Researcher: The target is a PadR family transcriptional regulator from Parvibaculum: MRNRKMFGHAHRHRHGRGPGDGFEGFEEMGGGRGWGRRHRRRRGRIFEQGDLRFLILGLIAEKLRHGYEIIKAIEEETGGAYTPSPGVIYPTLTLLEEMGQIAATEGDGNRKQFAITAEGEAYLAENRSAAEAVKARMREVASEQADRPAPEIQRAIENLRNVLYMRGERGPIDRDEAKRIAETLDRAARDIENG

The starting design is a 90-residue minibinder: MSEEIEEEIRELLRELKKYAEEVNRDDKEIVMDILEVIAVLLKYGEEISPEDFEGMKEHIESNQPYLFRRNPEAARLLEEAERIYYEAFG

Co-folded model of the target and the binder:
């Protein structure tokens, strides 16, 4: 019996932005502490709670997926603007399964994947307008990222920036260390060019 | 999930929370990611396939590899979570 509270609520009382900015649901689900907090801080909530259900259900309707594949698919389709956390995805998968809209498969034994059920397909069809609105918002978010590299590249660049920033906090970088850092970066550039 | 496994996971959470108090603000990000995985195992471990667990692990190890490498206690605790996962669910 599952009786744990899955998420705390992040209440924002201030109404400086209208209802059309309905990103509060994903923040309130507690997702994205490390997994997408950068975008959450800058943009607030990108999708409402109900939006995530349609998004996940639609992804599973396309093909069998396990939970990590869903996380990656959302990250890719939003151009890196949103990477849902396991703490958001797994409770949602559990809810969809309890509602009979997806079913876990046991085909290969150790590979738990999800397939959409007839009930899930009917739910998407009955709510086509809402499901299409979620897809449109995903495209809008991705379009805002259109000039940015793929999400994996954006993450790597941000990691590099963090590393350099933290090293600078420890004190001045002398010439020998600066040369080693530059050589590392030059090597990465060559690997990317040849790769 | 057995009560012994649940208690092992809860003990691991307590260790990571204590470690999170010891790391600087910039390093908390990787520790919080690991905490979230372990919390998900506690409640949803039976729903997590080996592929899902490996994906979450790879995400942590690859997303901020510098932070992960400089936090060896976090790495040890993630390896312990992996051991528990495969003993209990995998």

How does it sit?

Modeller: Its second and third helices lie against the target's W35, H66 to Y68 and S85 to Y90. The start of its fourth helix meets a target helix around N159. Every structure and binding outcome here is computed, not measured.

Researcher: I need a binder at least as good. Does P to A at position 50, with D to Q at 52, clear that bar?

Modeller: No, it is predicted to fall far short, with no reliable pose. The binder's P50 touched target N110, while its D52 hydrogen-bonded to target H66, Y90 and the backbone of G67 and Y68. Glutamine may not fit that network, though either mutation could be responsible.

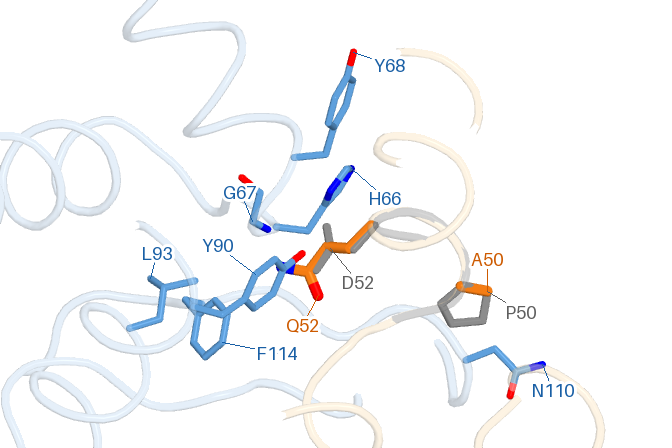
D to Q at 52 and P to A at 50, overlaid on the earlier pose near target H66, Y90 and N110, with old side chains gray, new ones orange and target residues blue. These views use one predicted model apiece and draw its polar contacts as dashes; the text counts only contacts that most of the models share.

Researcher: Y to R at position 44, E to R at 47 and R to S at 70: keep or toss?

Modeller: Toss; predicted binding worsens greatly, and no placement is convincing. The binder's Y44 rested on target Y90, P91 and T94, and its E47 paired with target K112. Losing the ring or reversing that charge could outweigh removing the binder's R70 from beside target R170.

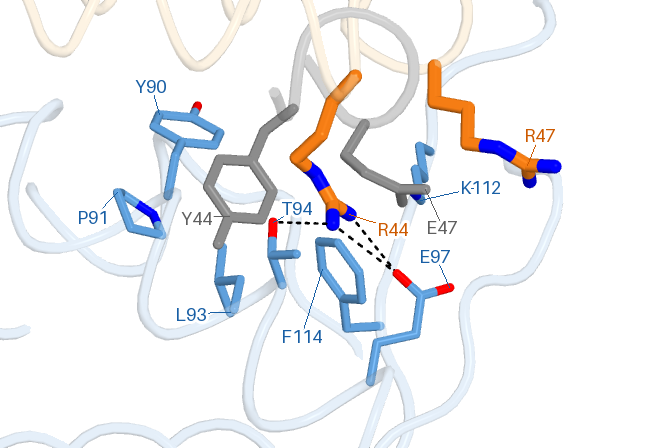
Y to R at 44 and E to R at 47, near target Y90, P91 and K112.

Researcher: Would D to L at position 26, with I to L at 48, compromise the hold?

Modeller: Unlikely; the modelled hold tightens, so both carry forward. In the second helix, position 26 extends its contact from target M166 to N162 and Y165 too. Leucine plausibly suits that partly oily surface better than a charge does. Loop position 48 still touches target Y90, and its share is unknown.

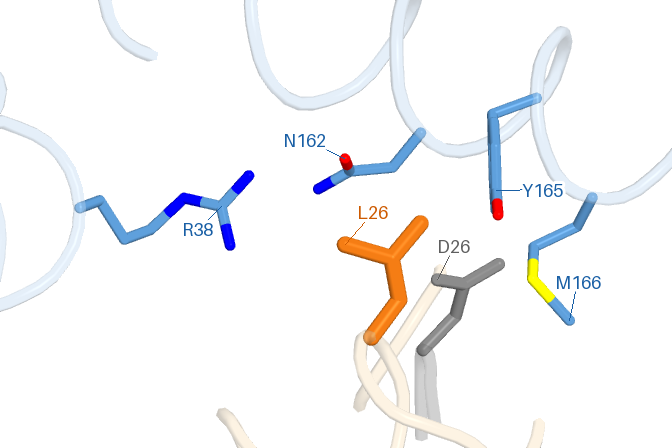
D to L at 26, beside target N162, Y165 and M166.

Researcher: How does N to H at position 24 affect recognition of the target?

Modeller: Predicted recognition improves, making this the best design so far. This loop residue keeps touching target M166, and adds contact with Y165 and a hydrogen bond to E169. Histidine's ring can offer both packing and polar bonding.

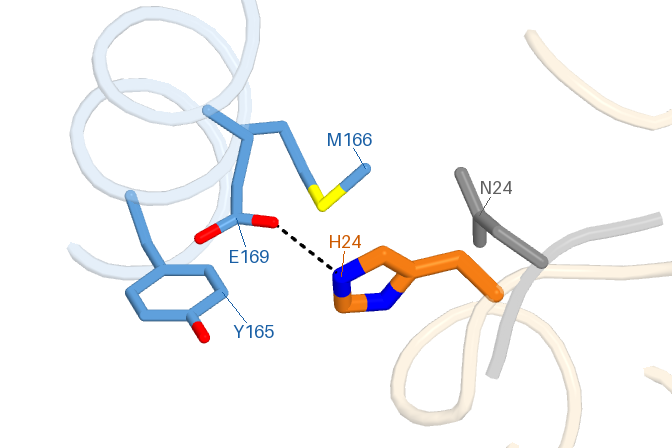
N to H at 24, beside target Y165, M166 and E169.

Researcher: Does L to Q at position 26, with V to L at 40, match the best design so far?

Modeller: No, it falls far short in the predictions. Position 26 still meets target Y165 and M166, and 40 still meets P86 and Y90, but the binder shifts. Added polarity at 26 or bulk at 40 might explain it.

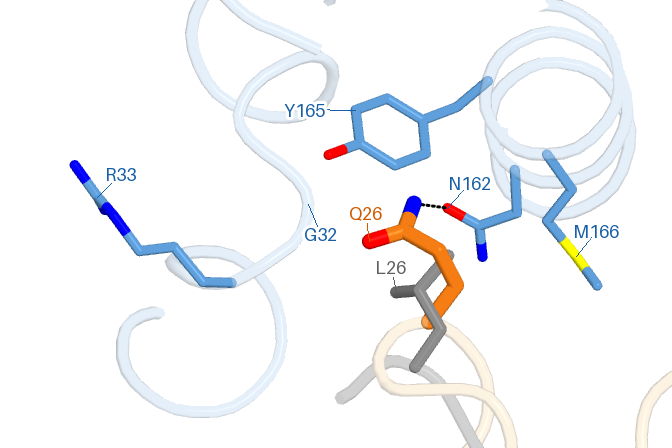
L to Q at 26, near target N162, Y165 and M166.

Researcher: Keep or toss E to D at position 36, S to D at 49 and Q to L at 64?

Modeller: Toss; computed binding worsens. The shorter acid at 36 keeps its bonds to target S85 and G87 but loses target F26. Position 49 gains a bond to target K112's backbone, while 64 trades its bond to target N162 for contact with E158. The losses apparently dominate.

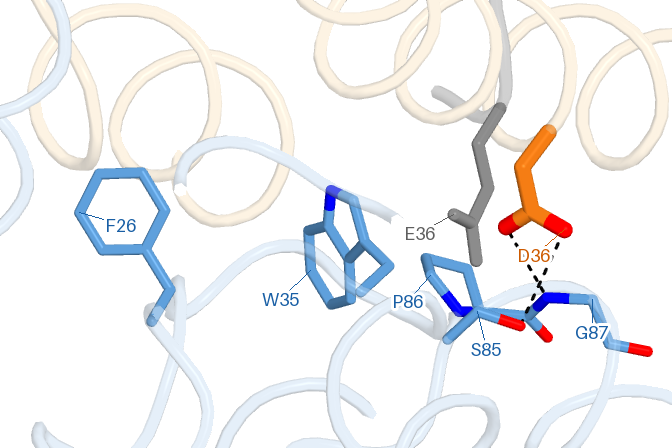
E to D at 36, near target F26, S85 and G87.

Researcher: Would Q to Y at position 64 alone loosen the hold?

Modeller: Yes, the predicted hold is far weaker. Glutamine in this loop hydrogen-bonded to target N162, whereas tyrosine only grazes target R33 and G34. The binder's N63 also loses its bond to target R155, suggesting the ring unsettles the loop.

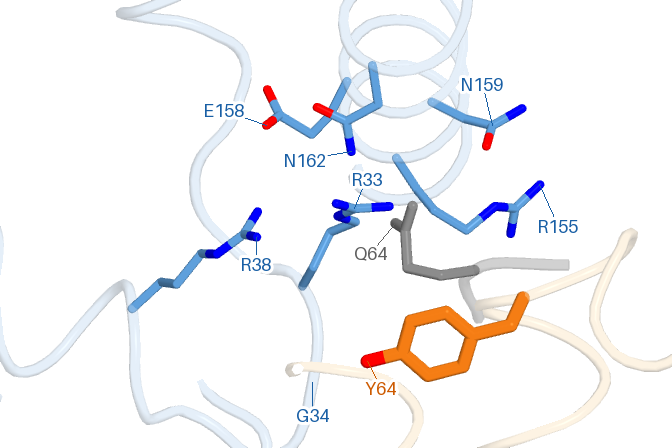
Q to Y at 64, among target R33, G34 and N162.

Researcher: What does P to L at position 65 do to recognition?

Modeller: Modelled recognition suffers badly. Proline, opening the fourth helix, lay against target N159; leucine finds no lasting partner. The binder's Q64 and Y66 both lose hydrogen bonds, so proline's rigidity probably positions them.

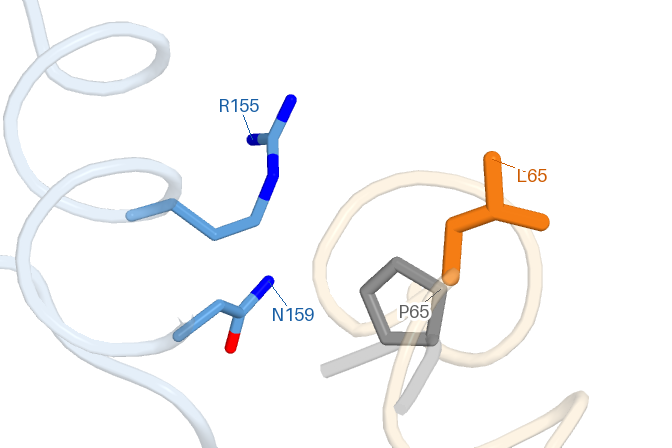
P to L at 65, near target R155 and N159.

Researcher: Does G to A at position 55, with M to L at 56 and N to Q at 63, clear the bar?

Modeller: No, it is predicted to miss widely. Position 55 swaps its backbone bond to target Y68 for packing, and 63 still bonds to target R155. Position 56 keeps target P86 but loses W35 and Y68, and the pose moves. Branched leucine may lack methionine's reach, though its effect isn't isolated.

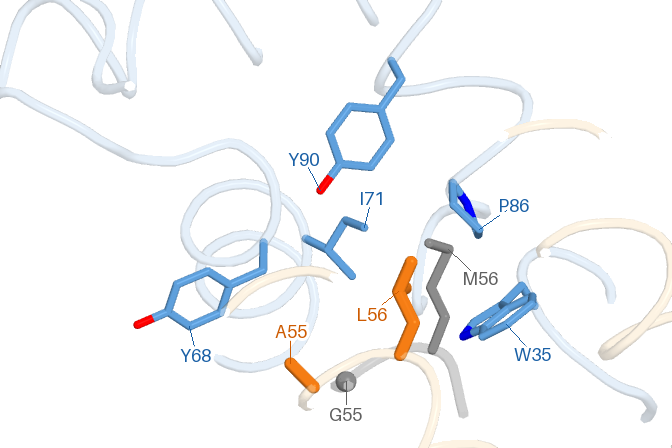
G to A at 55 and M to L at 56, near target W35, Y68 and P86.

Researcher: H to N at position 24, E to Y at 36 and Y to K at 44: keep or toss?

Modeller: Toss; expected binding is far worse, with no dependable pose. The replaced side chains bonded to target E169, bonded to S85 and G87, and lay against Y90 and P91, respectively. Any of those losses could matter.

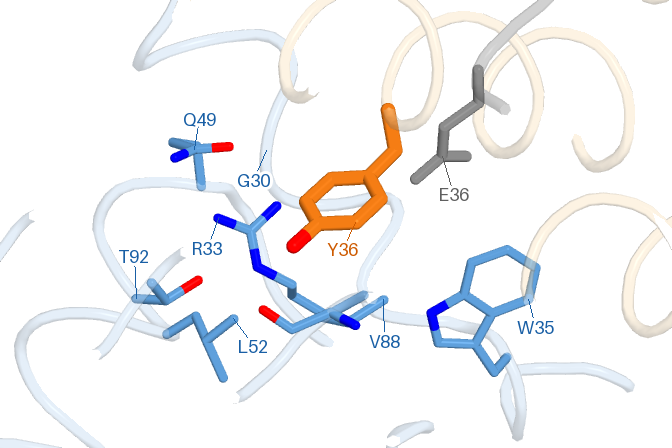
E to Y at 36, shown with target R33, W35 and V88.

Researcher: Would D to W at position 52 compromise the hold?

Modeller: Yes, severely, the predictions say. This third-helix aspartate's hydrogen bonds all vanish, tryptophan touches only target Y90, and the binder shifts. The site seems to need a small acceptor that can reach backbone amides.

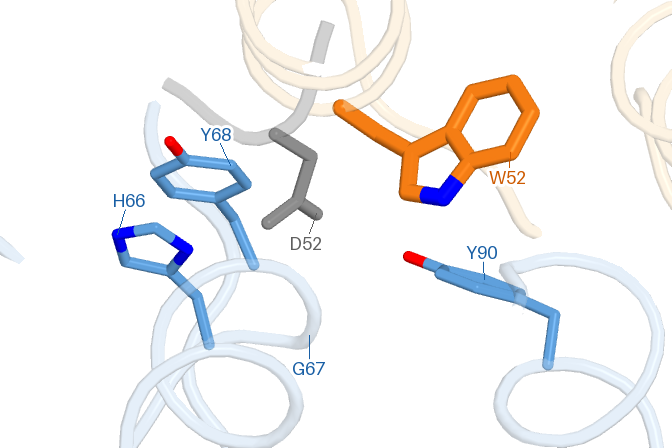
D to W at 52, beside target H66, G67, Y68 and Y90.

Researcher: How does recognition respond to G to Y at position 55?

Modeller: Predicted recognition looks essentially the same, so glycine stays. Tyrosine lies against target Y68, I71 and K72, but the backbone bond to Y68 goes, as does the salt bridge from binder E47 to target K112. Gains and losses may cancel.

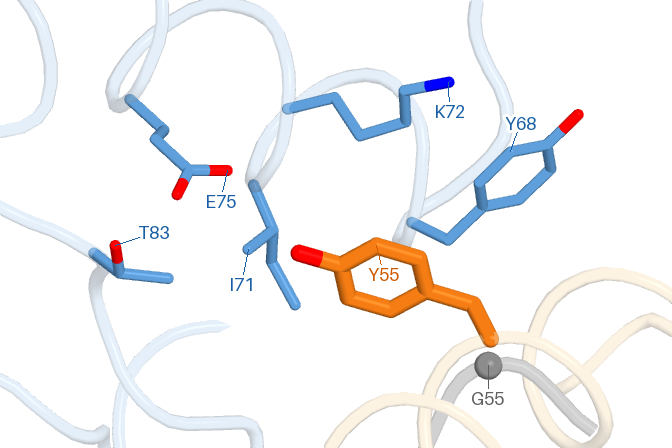
G to Y at 55, against target Y68, I71 and K72.

Researcher: Does K to E at position 17, with D to T at 52, meet the bar?

Modeller: No, its predicted binding falls short. Position 17 stays clear of the target either way. Threonine keeps the bond to target Y68's backbone but loses H66, G67 and Y90, and the pose shifts. That thinner network is the likelier cause.

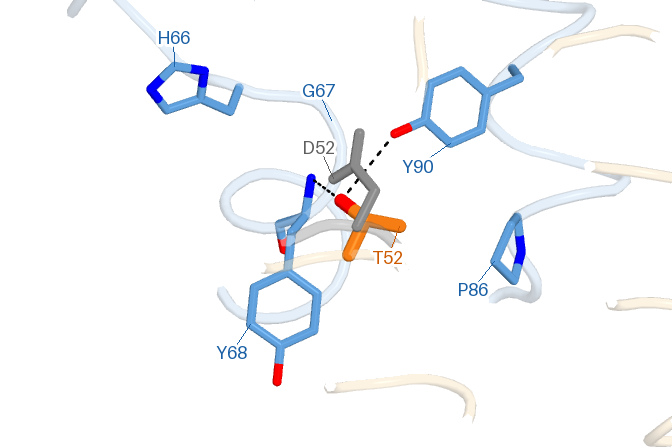
D to T at 52, near target H66, Y68 and Y90.

Researcher: Keep or toss K to D at position 43 with R to V at 70?

Modeller: Toss; modelled binding drops sharply, leaving no trustworthy pose. The binder's K43 had no lasting target contact and its R70 only brushed target M166, so the contacts don't explain this.

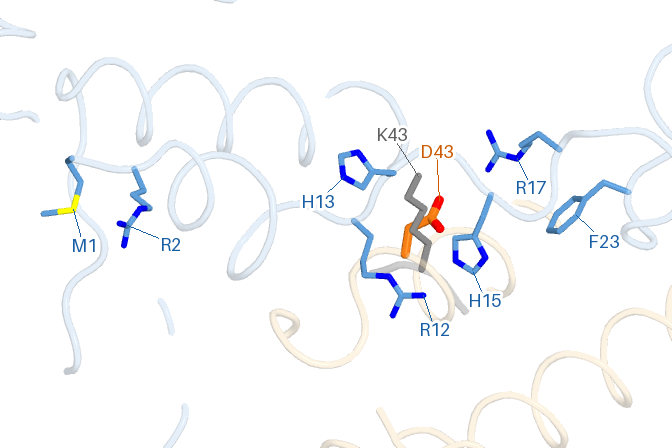
K to D at 43, shown with target R12, H13 and R17.

Researcher: Would L to F at position 26, with E to I at 36, weaken the hold?

Modeller: Yes, the computed hold weakens greatly. Phenylalanine still covers target Y165 and M166. Isoleucine touches target P86 but cannot hydrogen-bond to S85 or G87 as glutamate did. I suspect that loss, although the larger ring could contribute.

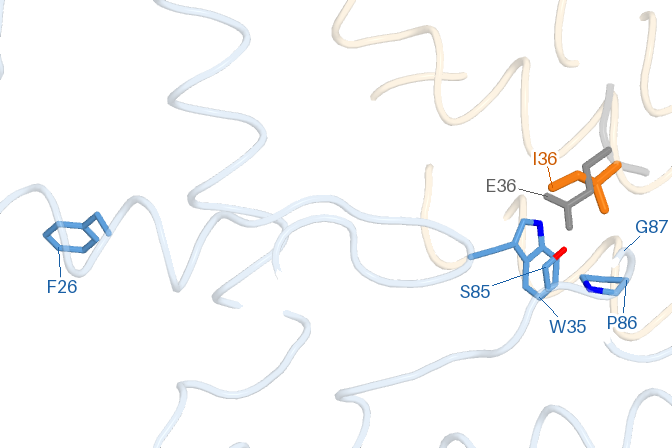
E to I at 36, near target S85, P86 and G87.

Researcher: What is the effect of H to Y at position 59 on recognition?

Modeller: It is predicted to suffer greatly. Histidine in the third helix rested on target W35, while tyrosine merely skims target R4. The pose moves and the binder's D33 also leaves W35, so the larger ring may not fit there.

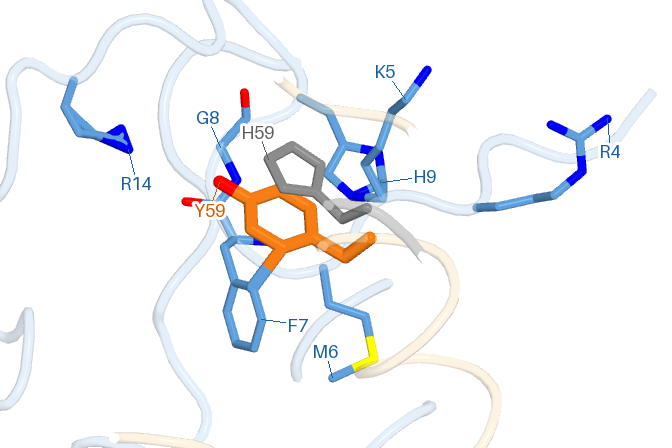
H to Y at 59, near target R4, K5 and M6.

Researcher: Does L to D at position 26 alone clear the bar?

Modeller: No, it is predicted to fall far short, without a credible pose. This reversal isolates position 26 and supports leucine's value against target Y165 and M166, where a charge is probably costly to bury.

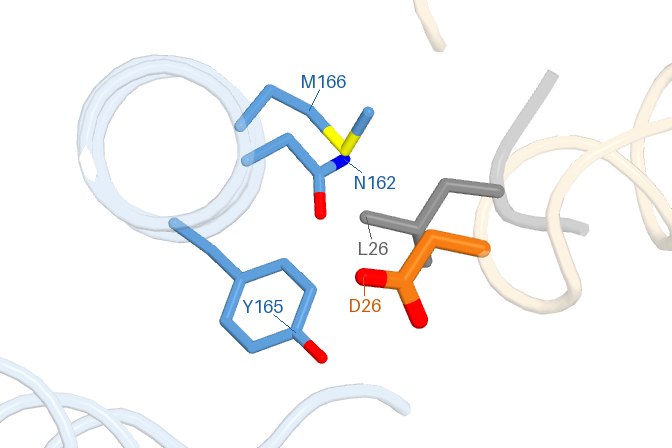
L to D at 26, beside target N162, Y165 and M166.

Researcher: E to D at position 29, E to M at 47 and S to D at 62: keep or toss?

Modeller: Keep all three; predicted binding improves. Position 29's salt bridge moves from target R38 to R33, and 62 still just grazes target R155. Position 47 gives up its bridge to target K112, but no longer puts an acid beside E97, and nestles against L93 and F114. That exchange plausibly helps, though the credit can't be divided.

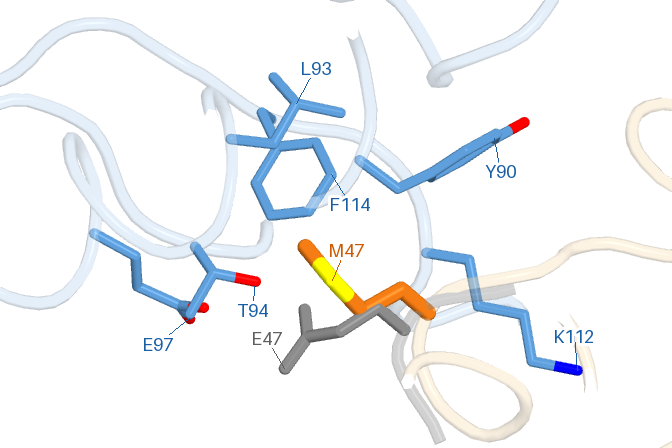
E to M at 47, near target L93, E97, K112 and F114.

Researcher: Which design is best overall?

Modeller: That one, predicted to bind far better than the start, with a confidently modelled interface. It carries H24, L26, D29, M47, L48 and D62: MSEEIEEEIRELLRELKKYAEEVHRLDKDIVMDILEVIAVLLKYGEMLSPEDFEGMKEHIEDNQPYLFRRNPEAARLLEEAERIYYEAFG

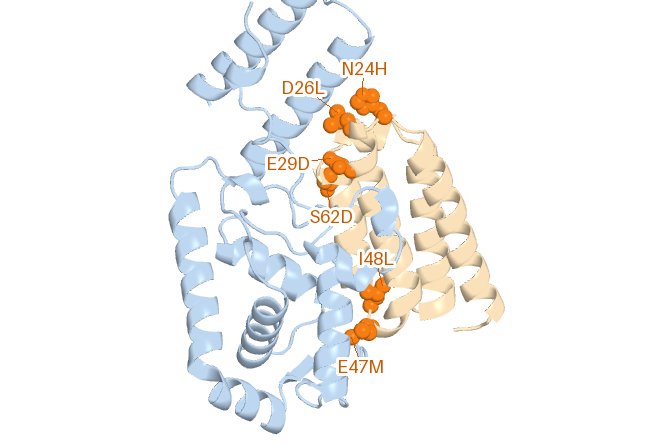
The final complex, with the target pale blue, the binder pale orange and changed side chains as orange spheres.

Researcher: What does this target want from a binder?

Modeller: The predictions favor short, acidic D52 bonding to target H66, Y68 and Y90, and probably E36 bonding to target S85 and G87. They favor the binder's H24 and L26 against target Y165 and M166, with the histidine also reaching E169. The binder's H59 belongs by target W35, and its polar Q64 and rigid P65 by target N162 and N159.

Less certainly, since they changed only in groups, they favor hydrophobic V40, Y44, M47 and M56 on the binder, covering the target's P86, Y90, P91, L93 and F114. Binder position 55 tolerates tyrosine without gain. The predictions argue against an acid at 26, replacing aspartate at 52 or proline at 65, and tyrosine at 59 or 64.